The nanobody covers a surface made mostly of loops, with a helix at one edge, on a pentapeptide repeat-containing protein from Caulobacteraceae. Glycines in these loops leave backbone exposed, flanked by small hydrophobic patches and acidic side chains. All structures and binding effects described here are computed, and none has been measured.

Target sequence: MSGNAAPSAARRRIDQQELDAICARHDRLWQAKPGGARAVFAWLDLSGLSLVGRNLADADFAAANLIGADLSGAKLDNATFFGADMQDVLLVEAKQRNDT

Starting nanobody: QVQLVESGGGLVQAGGSLRLSCAASGSIFNLHSMGWYRQAPGKQREVVATSHNNGYTYYADSVKGRFTISRDNDKNTVDLQMNNLKPEDTADYYCRARERLSTGRWQLYWGQGTQVTVSS

The predicted pose of the binder on its target:
Amino acid sequence: MSGNAAPSAARRRIDQQELDAICARHDRLWQAKPGGARAVFAWLDLSGLSLVGRNLADADFAAANLIGADLSGAKLDNATFFGADMQDVLLVEAKQRNDT
Amino acid sequence: QVQLVESGGGLVQAGGSLRLSCAASGSIFNLHSMGWYRQAPGKQREVVATSHNNGYTYYADSVKGRFTISRDNDKNTVDLQMNNLKPEDTADYYCRARERLSTGRWQLYWGQGTQVTVSS
Repeated sequence: MSGNAAPSAARRRIDQQELDAICARHDRLWQAKPGGARAVFAWLDLSGLSLVGRNLADADFAAANLIGADLSGAKLDNATFFGADMQDVLLVEAKQRNDT
Repeated sequence: QVQLVESGGGLVQAGGSLRLSCAASGSIFNLHSMGWYRQAPGKQREVVATSHNNGYTYYADSVKGRFTISRDNDKNTVDLQMNNLKPEDTADYYCRARERLSTGRWQLYWGQGTQVTVSS
């Protein structure tokens, strides 16, 4: 739950526990289990956090701060990164399915 | 800068165990993560297990329940206990560490690799 309205340029910082919870709900969606929800990281500050090996297909990273985040081994098919800060992001073995 | 030194690789029979160890040395500022990757001949390098300072631990599906990563942040070491080894685990195993420098940039370090061969 986001707090009161922040300045429009600010990104809300989350910690690894919240990140893991978002990813867990996303996993449940892909498994057709109750309580699933697509991962939406838009306008969040995820800098330096770990997303190693997560299934993030269709995840929304629009305008996220991903500086120094580790996405090694992540599945990123159809994930959206428009406007995201991706300096120093690790993408070793990250997979993104090419749509034709 | 930071040097990573791996040890513990070798030849082992299927069903056996090995413990890999990696020690970081040098001018260490702040190691955020350490982990193990592997590369079998003719295959792409893959993540095996990682340990992040924030408590996040990852294991590849192929090794869950068999491999255990452990990290000592005071000594800047990371170990990989590999149990119930299979021929499919045969690969060069690489230690990786990541540090956020005082400049705000992120620096990546790789070890030289240690060979693990699992015979049937």

Numbering runs sequentially along each chain, without an antibody numbering scheme. Replacements are always in the nanobody, mostly in its binding loops, CDR1 to CDR3. Each variant is compared with the working design, the best one so far.

## Variant 1

What follows from changing asparagine 54 to glutamine and tyrosine 58 to serine in CDR2, with arginine 98 to lysine and arginine 105 to glutamate in CDR3? Asn54 hydrogen-bonds to target Gln16, and Tyr58 covers target Val52 and Gly53. Arg98 bonds to the target backbone at Gly68 and Asp88, while Arg105 forms a salt bridge with Asp88.

Prediction: Predicted affinity decreases sharply, and no reliable complex emerges. Glutamate may repel Asp88, though any of the four replacements could contribute.

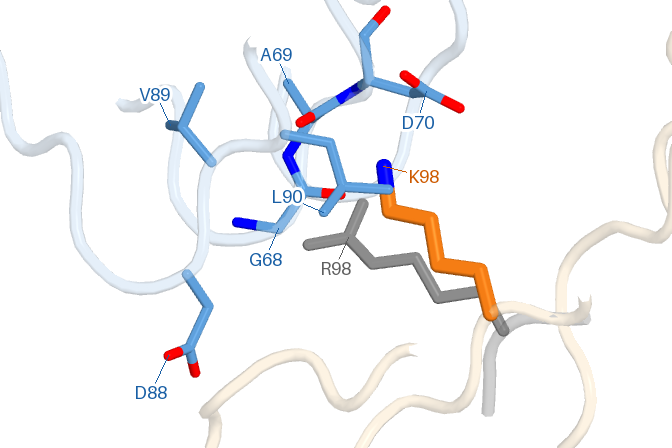
Arginine 98 to lysine, overlaid on the earlier pose near target Gly68 and Asp88, with the old side chain gray, the new one orange and the target blue. The close-ups each come from a single predicted structure, whose polar contacts are dashed; the text goes by what most predictions agree on, which may be fewer bonds.

## Variant 2

How does CDR2 respond to asparagine 54 to serine and tyrosine 56 to valine? Both original residues touch target Gln16, and Tyr56 also reaches target Asp20, Ser50 and the Val52 backbone.

Prediction: Predicted affinity increases, making this the working design. Both new residues rest against Gln16 without hydrogen bonds. Nanobody His32 gains a bond to the target's Gly48 backbone, while framework Tyr37 loses one to target Ser72. Smaller side chains beside the helix may let the loops settle better.

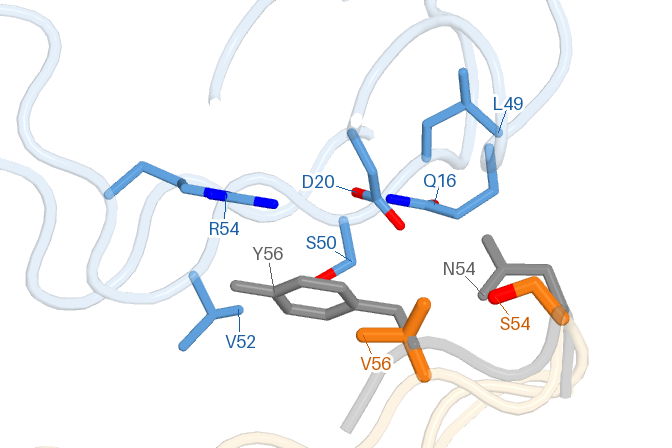
Tyrosine 56 to valine and asparagine 54 to serine, near target Gln16, Asp20 and Ser50.

## Variant 3

What happens with histidine 52 to aspartate in CDR2 and tryptophan 106 to tyrosine in CDR3? His52 bonds to the target's Gly48 backbone and touches Leu49 and Ser50. Trp106 covers target Gly48, Ile67, Gly68 and Asp88.

Prediction: There is a large decrease in predicted affinity. Tyr106 keeps the tryptophan's contacts, but Asp52 finds no stable partner, and CDR2 lets go of target Gln16. Losing the histidine is the likelier cause.

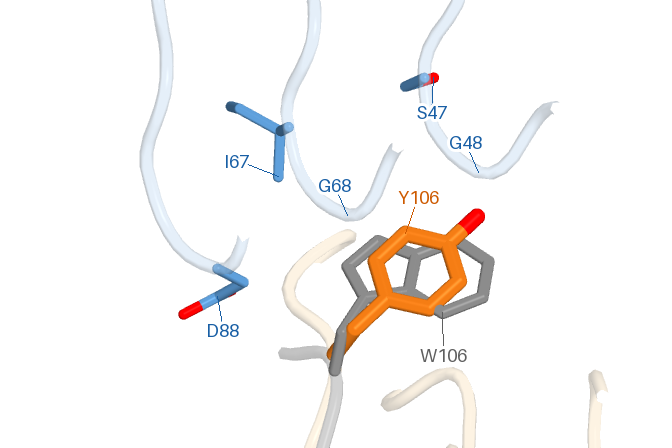
Tryptophan 106 to tyrosine, beside target Gly48, Ile67, Gly68 and Asp88.

## Variant 4

What is the effect of histidine 32 to threonine in CDR1, with tryptophan 106 to asparagine? His32 bonds to the target's Gly48 backbone, and Trp106 lies across Gly48, Ile67 and Gly68.

Prediction: Predicted affinity decreases steeply, with no dependable placement of the nanobody. Asparagine probably cannot cover the flat glycine patch as a ring does, and threonine may fall short of Gly48.

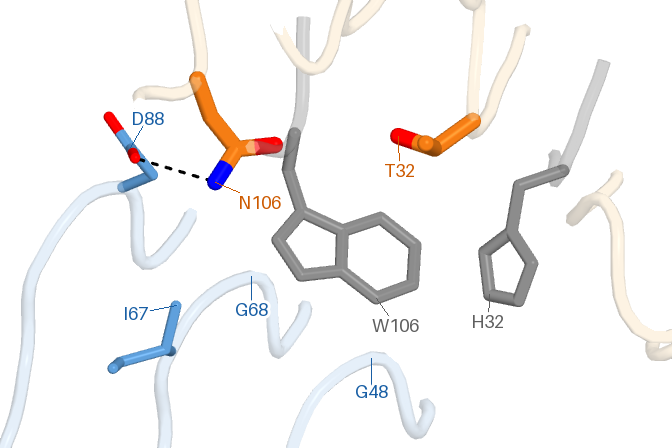
Tryptophan 106 to asparagine and histidine 32 to threonine, near target Gly48, Ile67 and Gly68.

## Variant 5

What comes of threonine 50 to aspartate and tyrosine 58 to isoleucine in CDR2, plus arginine 96 to alanine and leucine 108 to isoleucine in CDR3? Thr50 grazes target Val52, which Tyr58 covers. Arg96 pairs with target Asp70 and, like Leu108, touches Leu90.

Prediction: The decrease in predicted affinity is large, and the pose is uncertain. Removing a salt bridge and putting a charge beside hydrophobic Val52 are both plausible costs.

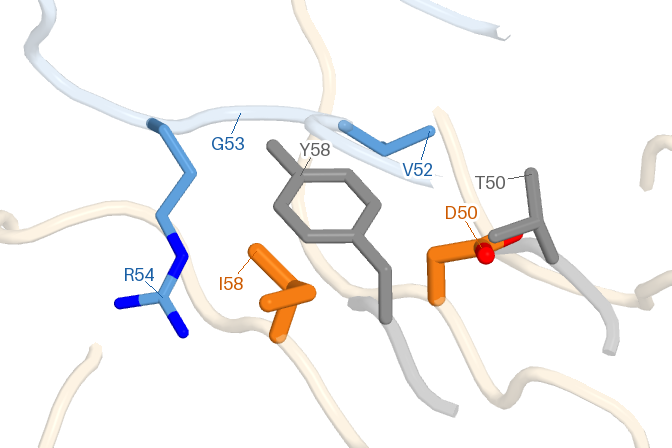
Tyrosine 58 to isoleucine and threonine 50 to aspartate, near target Val52 and Gly53.

## Variant 6

How do histidine 32 to valine, threonine 50 to tryptophan, arginine 98 to lysine and leucine 108 to serine fare together? His32 and Arg98 bond to the target backbone at Gly48 and Asp88, respectively. Thr50 brushes target Val52, and Leu108 meets Leu90.

Prediction: Predicted affinity decreases greatly, leaving no trustworthy model of the complex. Valine's side chain cannot hydrogen-bond, and tryptophan may be too bulky at position 50.

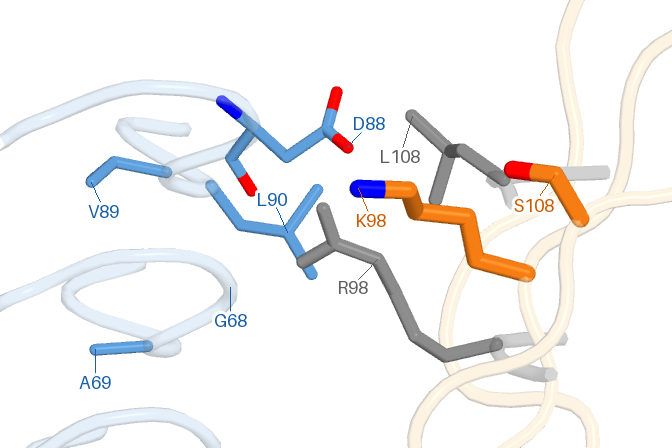
Arginine 98 to lysine and leucine 108 to serine, near target Gly68, Asp88 and Leu90.

## Variant 7

What results from valine 56 to tyrosine and arginine 105 to lysine? Val56 touches target Gln16, and Arg105 pairs with target Asp88.

Prediction: Predicted affinity decreases. Tyr56 adds contacts with target Ser50, Arg54 and the Val52 backbone, but Lys105 only skims Asp88, and framework Val47 loses its bond to target Glu93. Positive charge alone may not substitute for arginine's broad, forked tip, though the tyrosine could share the cost.

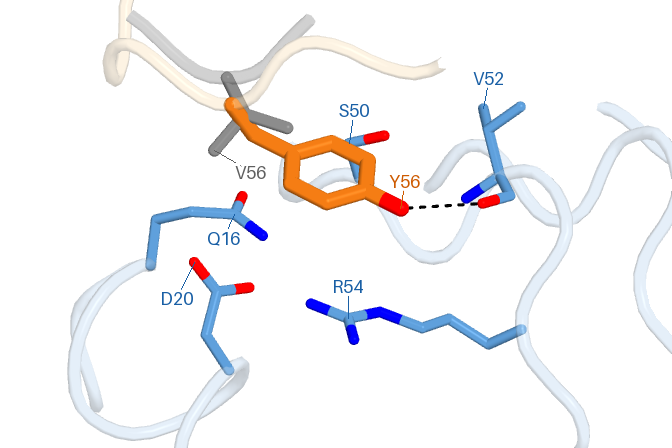
Valine 56 to tyrosine, near target Gln16, Ser50, Val52 and Arg54.

## Variant 8

What happens when histidine 32 to asparagine accompanies tryptophan 106 to tyrosine? His32 bonds to the target's Gly48 backbone. Trp106 covers the glycine patch and Asp88, bonding to the latter through its own backbone.

Prediction: Predicted affinity increases, and both replacements enter the working design. Asn32 preserves the Gly48 bond, while Tyr106 keeps the patch covered and the backbone bond intact. The contacts do not explain the gain, but it strengthens the case that Asp52 caused the loss in variant 3.

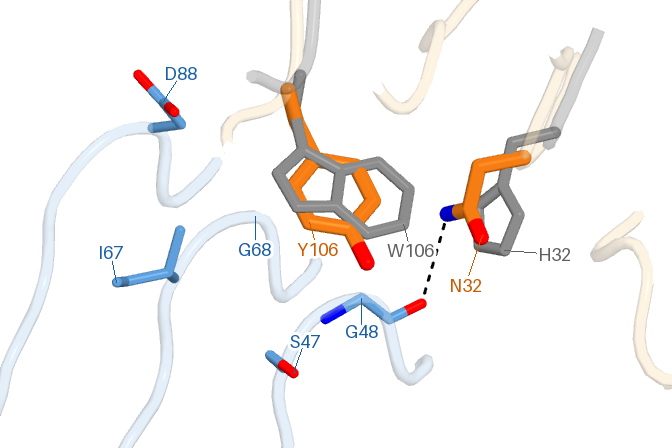
Tryptophan 106 to tyrosine and histidine 32 to asparagine, around target Gly48, Ile67 and Gly68.

## Variant 9

What do threonine 50 to valine and tyrosine 106 to tryptophan do? Thr50 lightly touches target Val52, and Tyr106 covers target Gly48, Ile67 and Gly68.

Prediction: A steep decrease in predicted affinity comes with an unresolved pose. Earlier working designs accommodate tryptophan, so suspicion falls on valine, which has threonine's shape without its hydroxyl. Tryptophan might also fit poorly with Asn32.

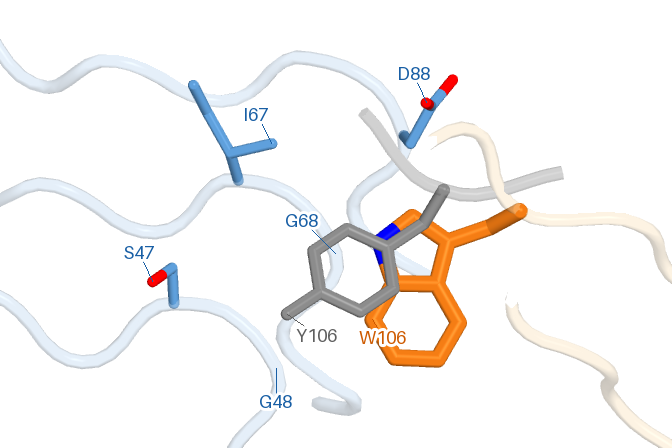
Tyrosine 106 to tryptophan, beside target Gly48, Ile67 and Gly68.

## Variant 10

What follows from asparagine 53 to isoleucine in CDR2, with arginine 98 to asparagine, threonine 103 to serine and leucine 108 to asparagine in CDR3? Asn53 and Thr103 have no lasting target contacts. Arg98 touches target Gly68 and bonds to the Asp88 backbone, while Leu108 meets Leu90.

Prediction: Predicted affinity increases, so all four are carried forward. Ile53 and Ser103 make no stable contacts, and the new asparagines only graze the target. However, nanobody Tyr37 now bonds to target Asp70 and touches Leu90, and Tyr106 reaches target Ser47. Trimming CDR3 may give these rings room to settle.

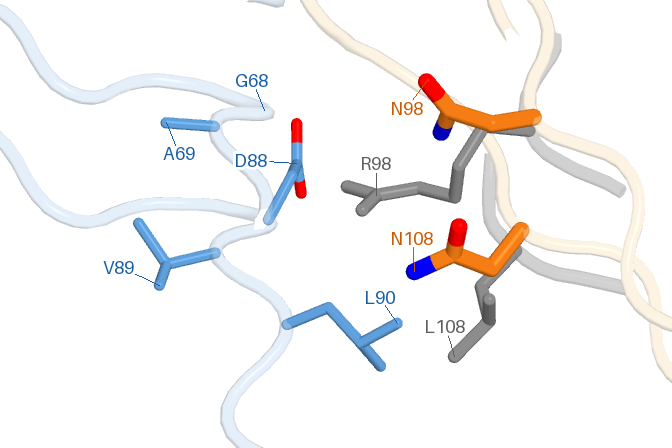
Arginine 98 to asparagine and leucine 108 to asparagine, near target Gly68, Asp88 and Leu90.

## Variant 11

How does the design respond to arginine 96 to valine and tyrosine 106 to phenylalanine? Arg96 pairs with target Asp70 and touches Leu90, while Tyr106 spans target Ser47, Gly48, Ile67 and Gly68.

Prediction: Predicted affinity decreases markedly, and no convincing pose remains. Phenylalanine retains a ring, so the missing salt bridge is the stronger suspect, although the hydroxyl could matter too.

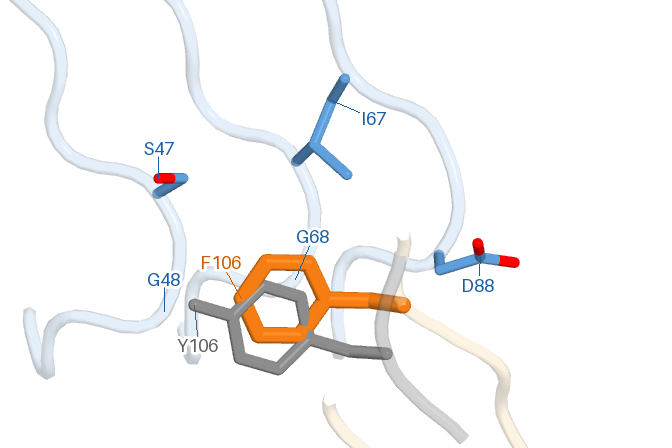
Tyrosine 106 to phenylalanine, beside target Ser47, Gly48, Ile67 and Gly68.

## Variant 12

What is the result of histidine 52 to arginine and tyrosine 58 to serine? His52 sits against target Gly48, Leu49 and Ser50, and Tyr58 covers target Val52 and Gly53.

Prediction: Affinity is predicted to decrease sharply, with the nanobody's position left uncertain. Arginine may be too long for the histidine's site, and serine too small to cover Val52.

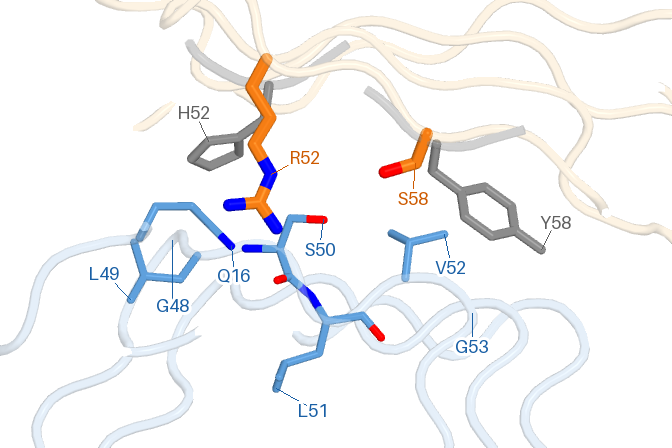
Histidine 52 to arginine and tyrosine 58 to serine, overlaid on the earlier pose near target Gly48, Ser50 and Val52.

## Variant 13

What comes of histidine 52 to valine and tyrosine 106 to leucine? His52 bonds to the target's Gly48 backbone, and Tyr106 covers the glycine patch and bonds to Asp88 through its backbone.

Prediction: Predicted affinity decreases greatly. The nanobody shifts, with its Val52 and Asn32 now meeting target Gln16, while Leu106 loses Gly68 and Asp88. Framework contacts with target Val52 and Val92 also disappear. The two rings probably help hold the binder in register.

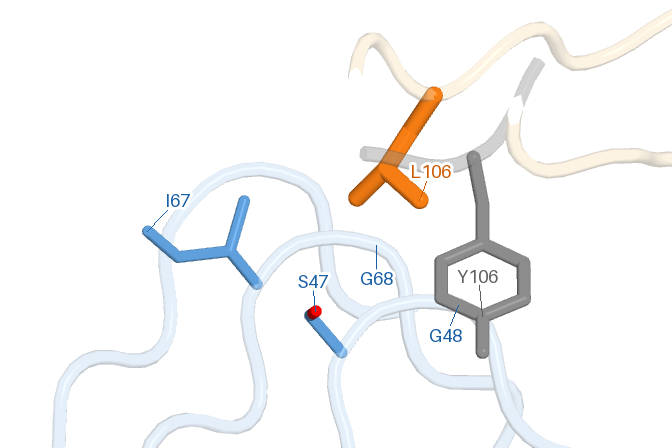
Tyrosine 106 to leucine, with the old binder overlaid on the new pose near target Ser47, Gly48 and Ile67.

## Variant 14

How do arginine 105 to phenylalanine and tyrosine 106 to histidine fare? Arg105 touches target Gln87 and pairs with Asp88, while Tyr106 stretches from target Ser47 to Gly68.

Prediction: A large decrease in predicted affinity follows. Phe105 touches Ile67 and Gln87 but cannot form the salt bridge. His106 keeps its backbone bond yet loses Ser47 and Gly48, suggesting that this smaller ring covers too little.

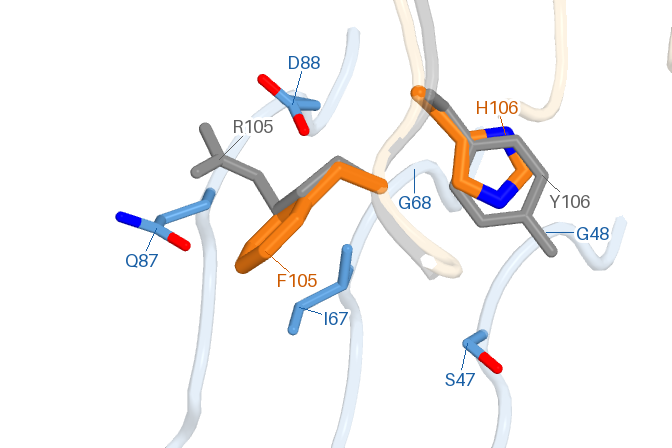
Tyrosine 106 to histidine and arginine 105 to phenylalanine, near target Ile67, Gln87 and Asp88.

## Variant 15

What happens with histidine 52 to leucine and arginine 105 to asparagine? His52 bonds to the target's Gly48 backbone, and Arg105 pairs with target Asp88.

Prediction: Predicted affinity decreases steeply, and the complex cannot be modelled reliably. Leucine offers no side-chain hydrogen bond and asparagine no charge, so two polar anchors are probably lost together.

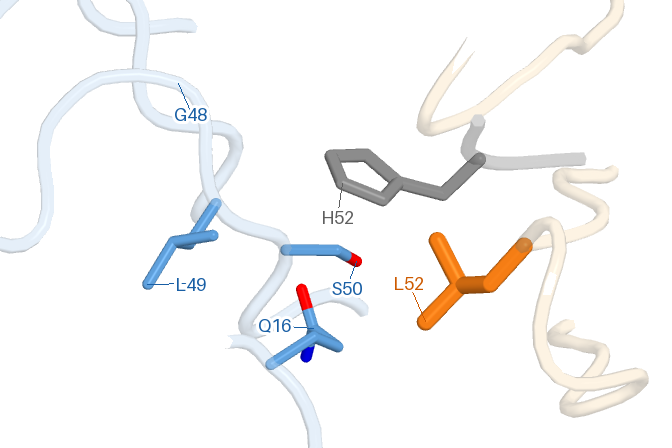
Histidine 52 to leucine, near target Gly48, Leu49 and Ser50.

## Variant 16

What is the effect of serine 54 to asparagine, valine 56 to tyrosine, threonine 57 to isoleucine and asparagine 108 to glutamate? Ser54 and Val56 touch target Gln16, CDR2's Thr57 has no stable contact, and Asn108 grazes target Asp88 and Leu90.

Prediction: Predicted affinity decreases. Asn54 bonds to Gln16, Tyr56 reaches target Asp20 and Ser50, and Glu108 touches Leu90, while Ile57 stays clear. Yet the Tyr37 bond to target Asp70 disappears. Bulk near the helix may unseat other contacts, and glutamate may clash with nearby acidic groups.

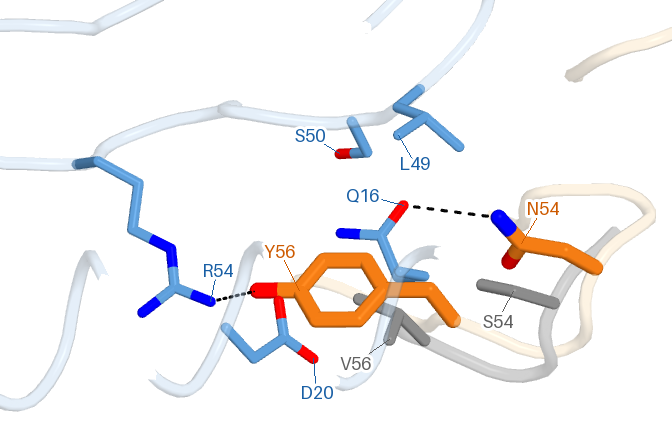
Valine 56 to tyrosine and serine 54 to asparagine, near target Gln16, Asp20 and Ser50.

## Variant 17

What results from threonine 50 to serine and arginine 96 to isoleucine? Thr50 now rests against target Val52, and Arg96 pairs with target Asp70 and touches Leu90.

Prediction: The decrease in predicted affinity is large. Ser50 only skims target Val52, and Ile96 only brushes Leu90 and Val92. Nanobody Asn108 gains a bond to the Asp88 backbone, but Asp70 loses both Arg96 and Tyr37, a likely source of the drop.

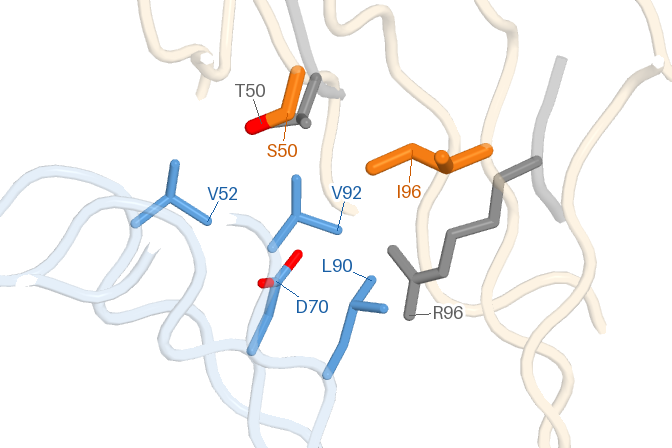
Arginine 96 to isoleucine and threonine 50 to serine, near target Val52, Asp70 and Leu90.

## What the predictions favor

The best design is variant 10, which includes the replacements from variants 2 and 8. Its predicted affinity is far above the starting nanobody's, and its interface is modelled with confidence.

Final nanobody: QVQLVESGGGLVQAGGSLRLSCAASGSIFNLNSMGWYRQAPGKQREVVATSHISGVTYYADSVKGRFTISRDNDKNTVDLQMNNLKPEDTADYYCRANERLSSGRYQNYWGQGTQVTVSS

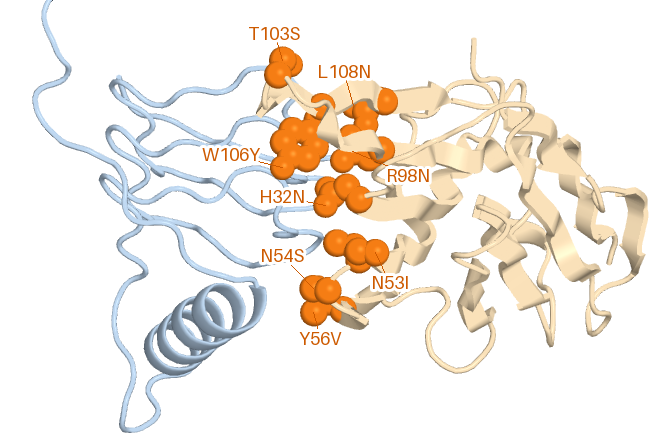
The final complex, with the target pale blue, the nanobody pale orange and side chains that differ from the start as orange spheres.

Because replacements always come in groups, each position's role is an inference. The predictions favor arginines at nanobody positions 96 and 105, paired with target Asp70 and Asp88. They favor a large aromatic ring at 106 over the glycine patch, with tyrosine in the best design, and hydrogen bonds from His52 and Asn32 to the target's Gly48 backbone. Nanobody Thr50 and Tyr58 cover target Val52. The framework contributes too, with Tyr37 meeting target Asp70, Leu90 and Val92, Val47 bonding to Glu93, and Trp110 touching Val92.

Compact side chains appear to suit positions 54 and 56 beside the target helix, and neutral asparagines work at 98 and 108. The predictions argue against replacing Thr50, His52, Tyr58 or either salt-bridging arginine, against small or nonaromatic residues at 106, and against adding acidic groups near target Asp88. Extra contacts at the helix edge do not appear worth disturbing these anchors.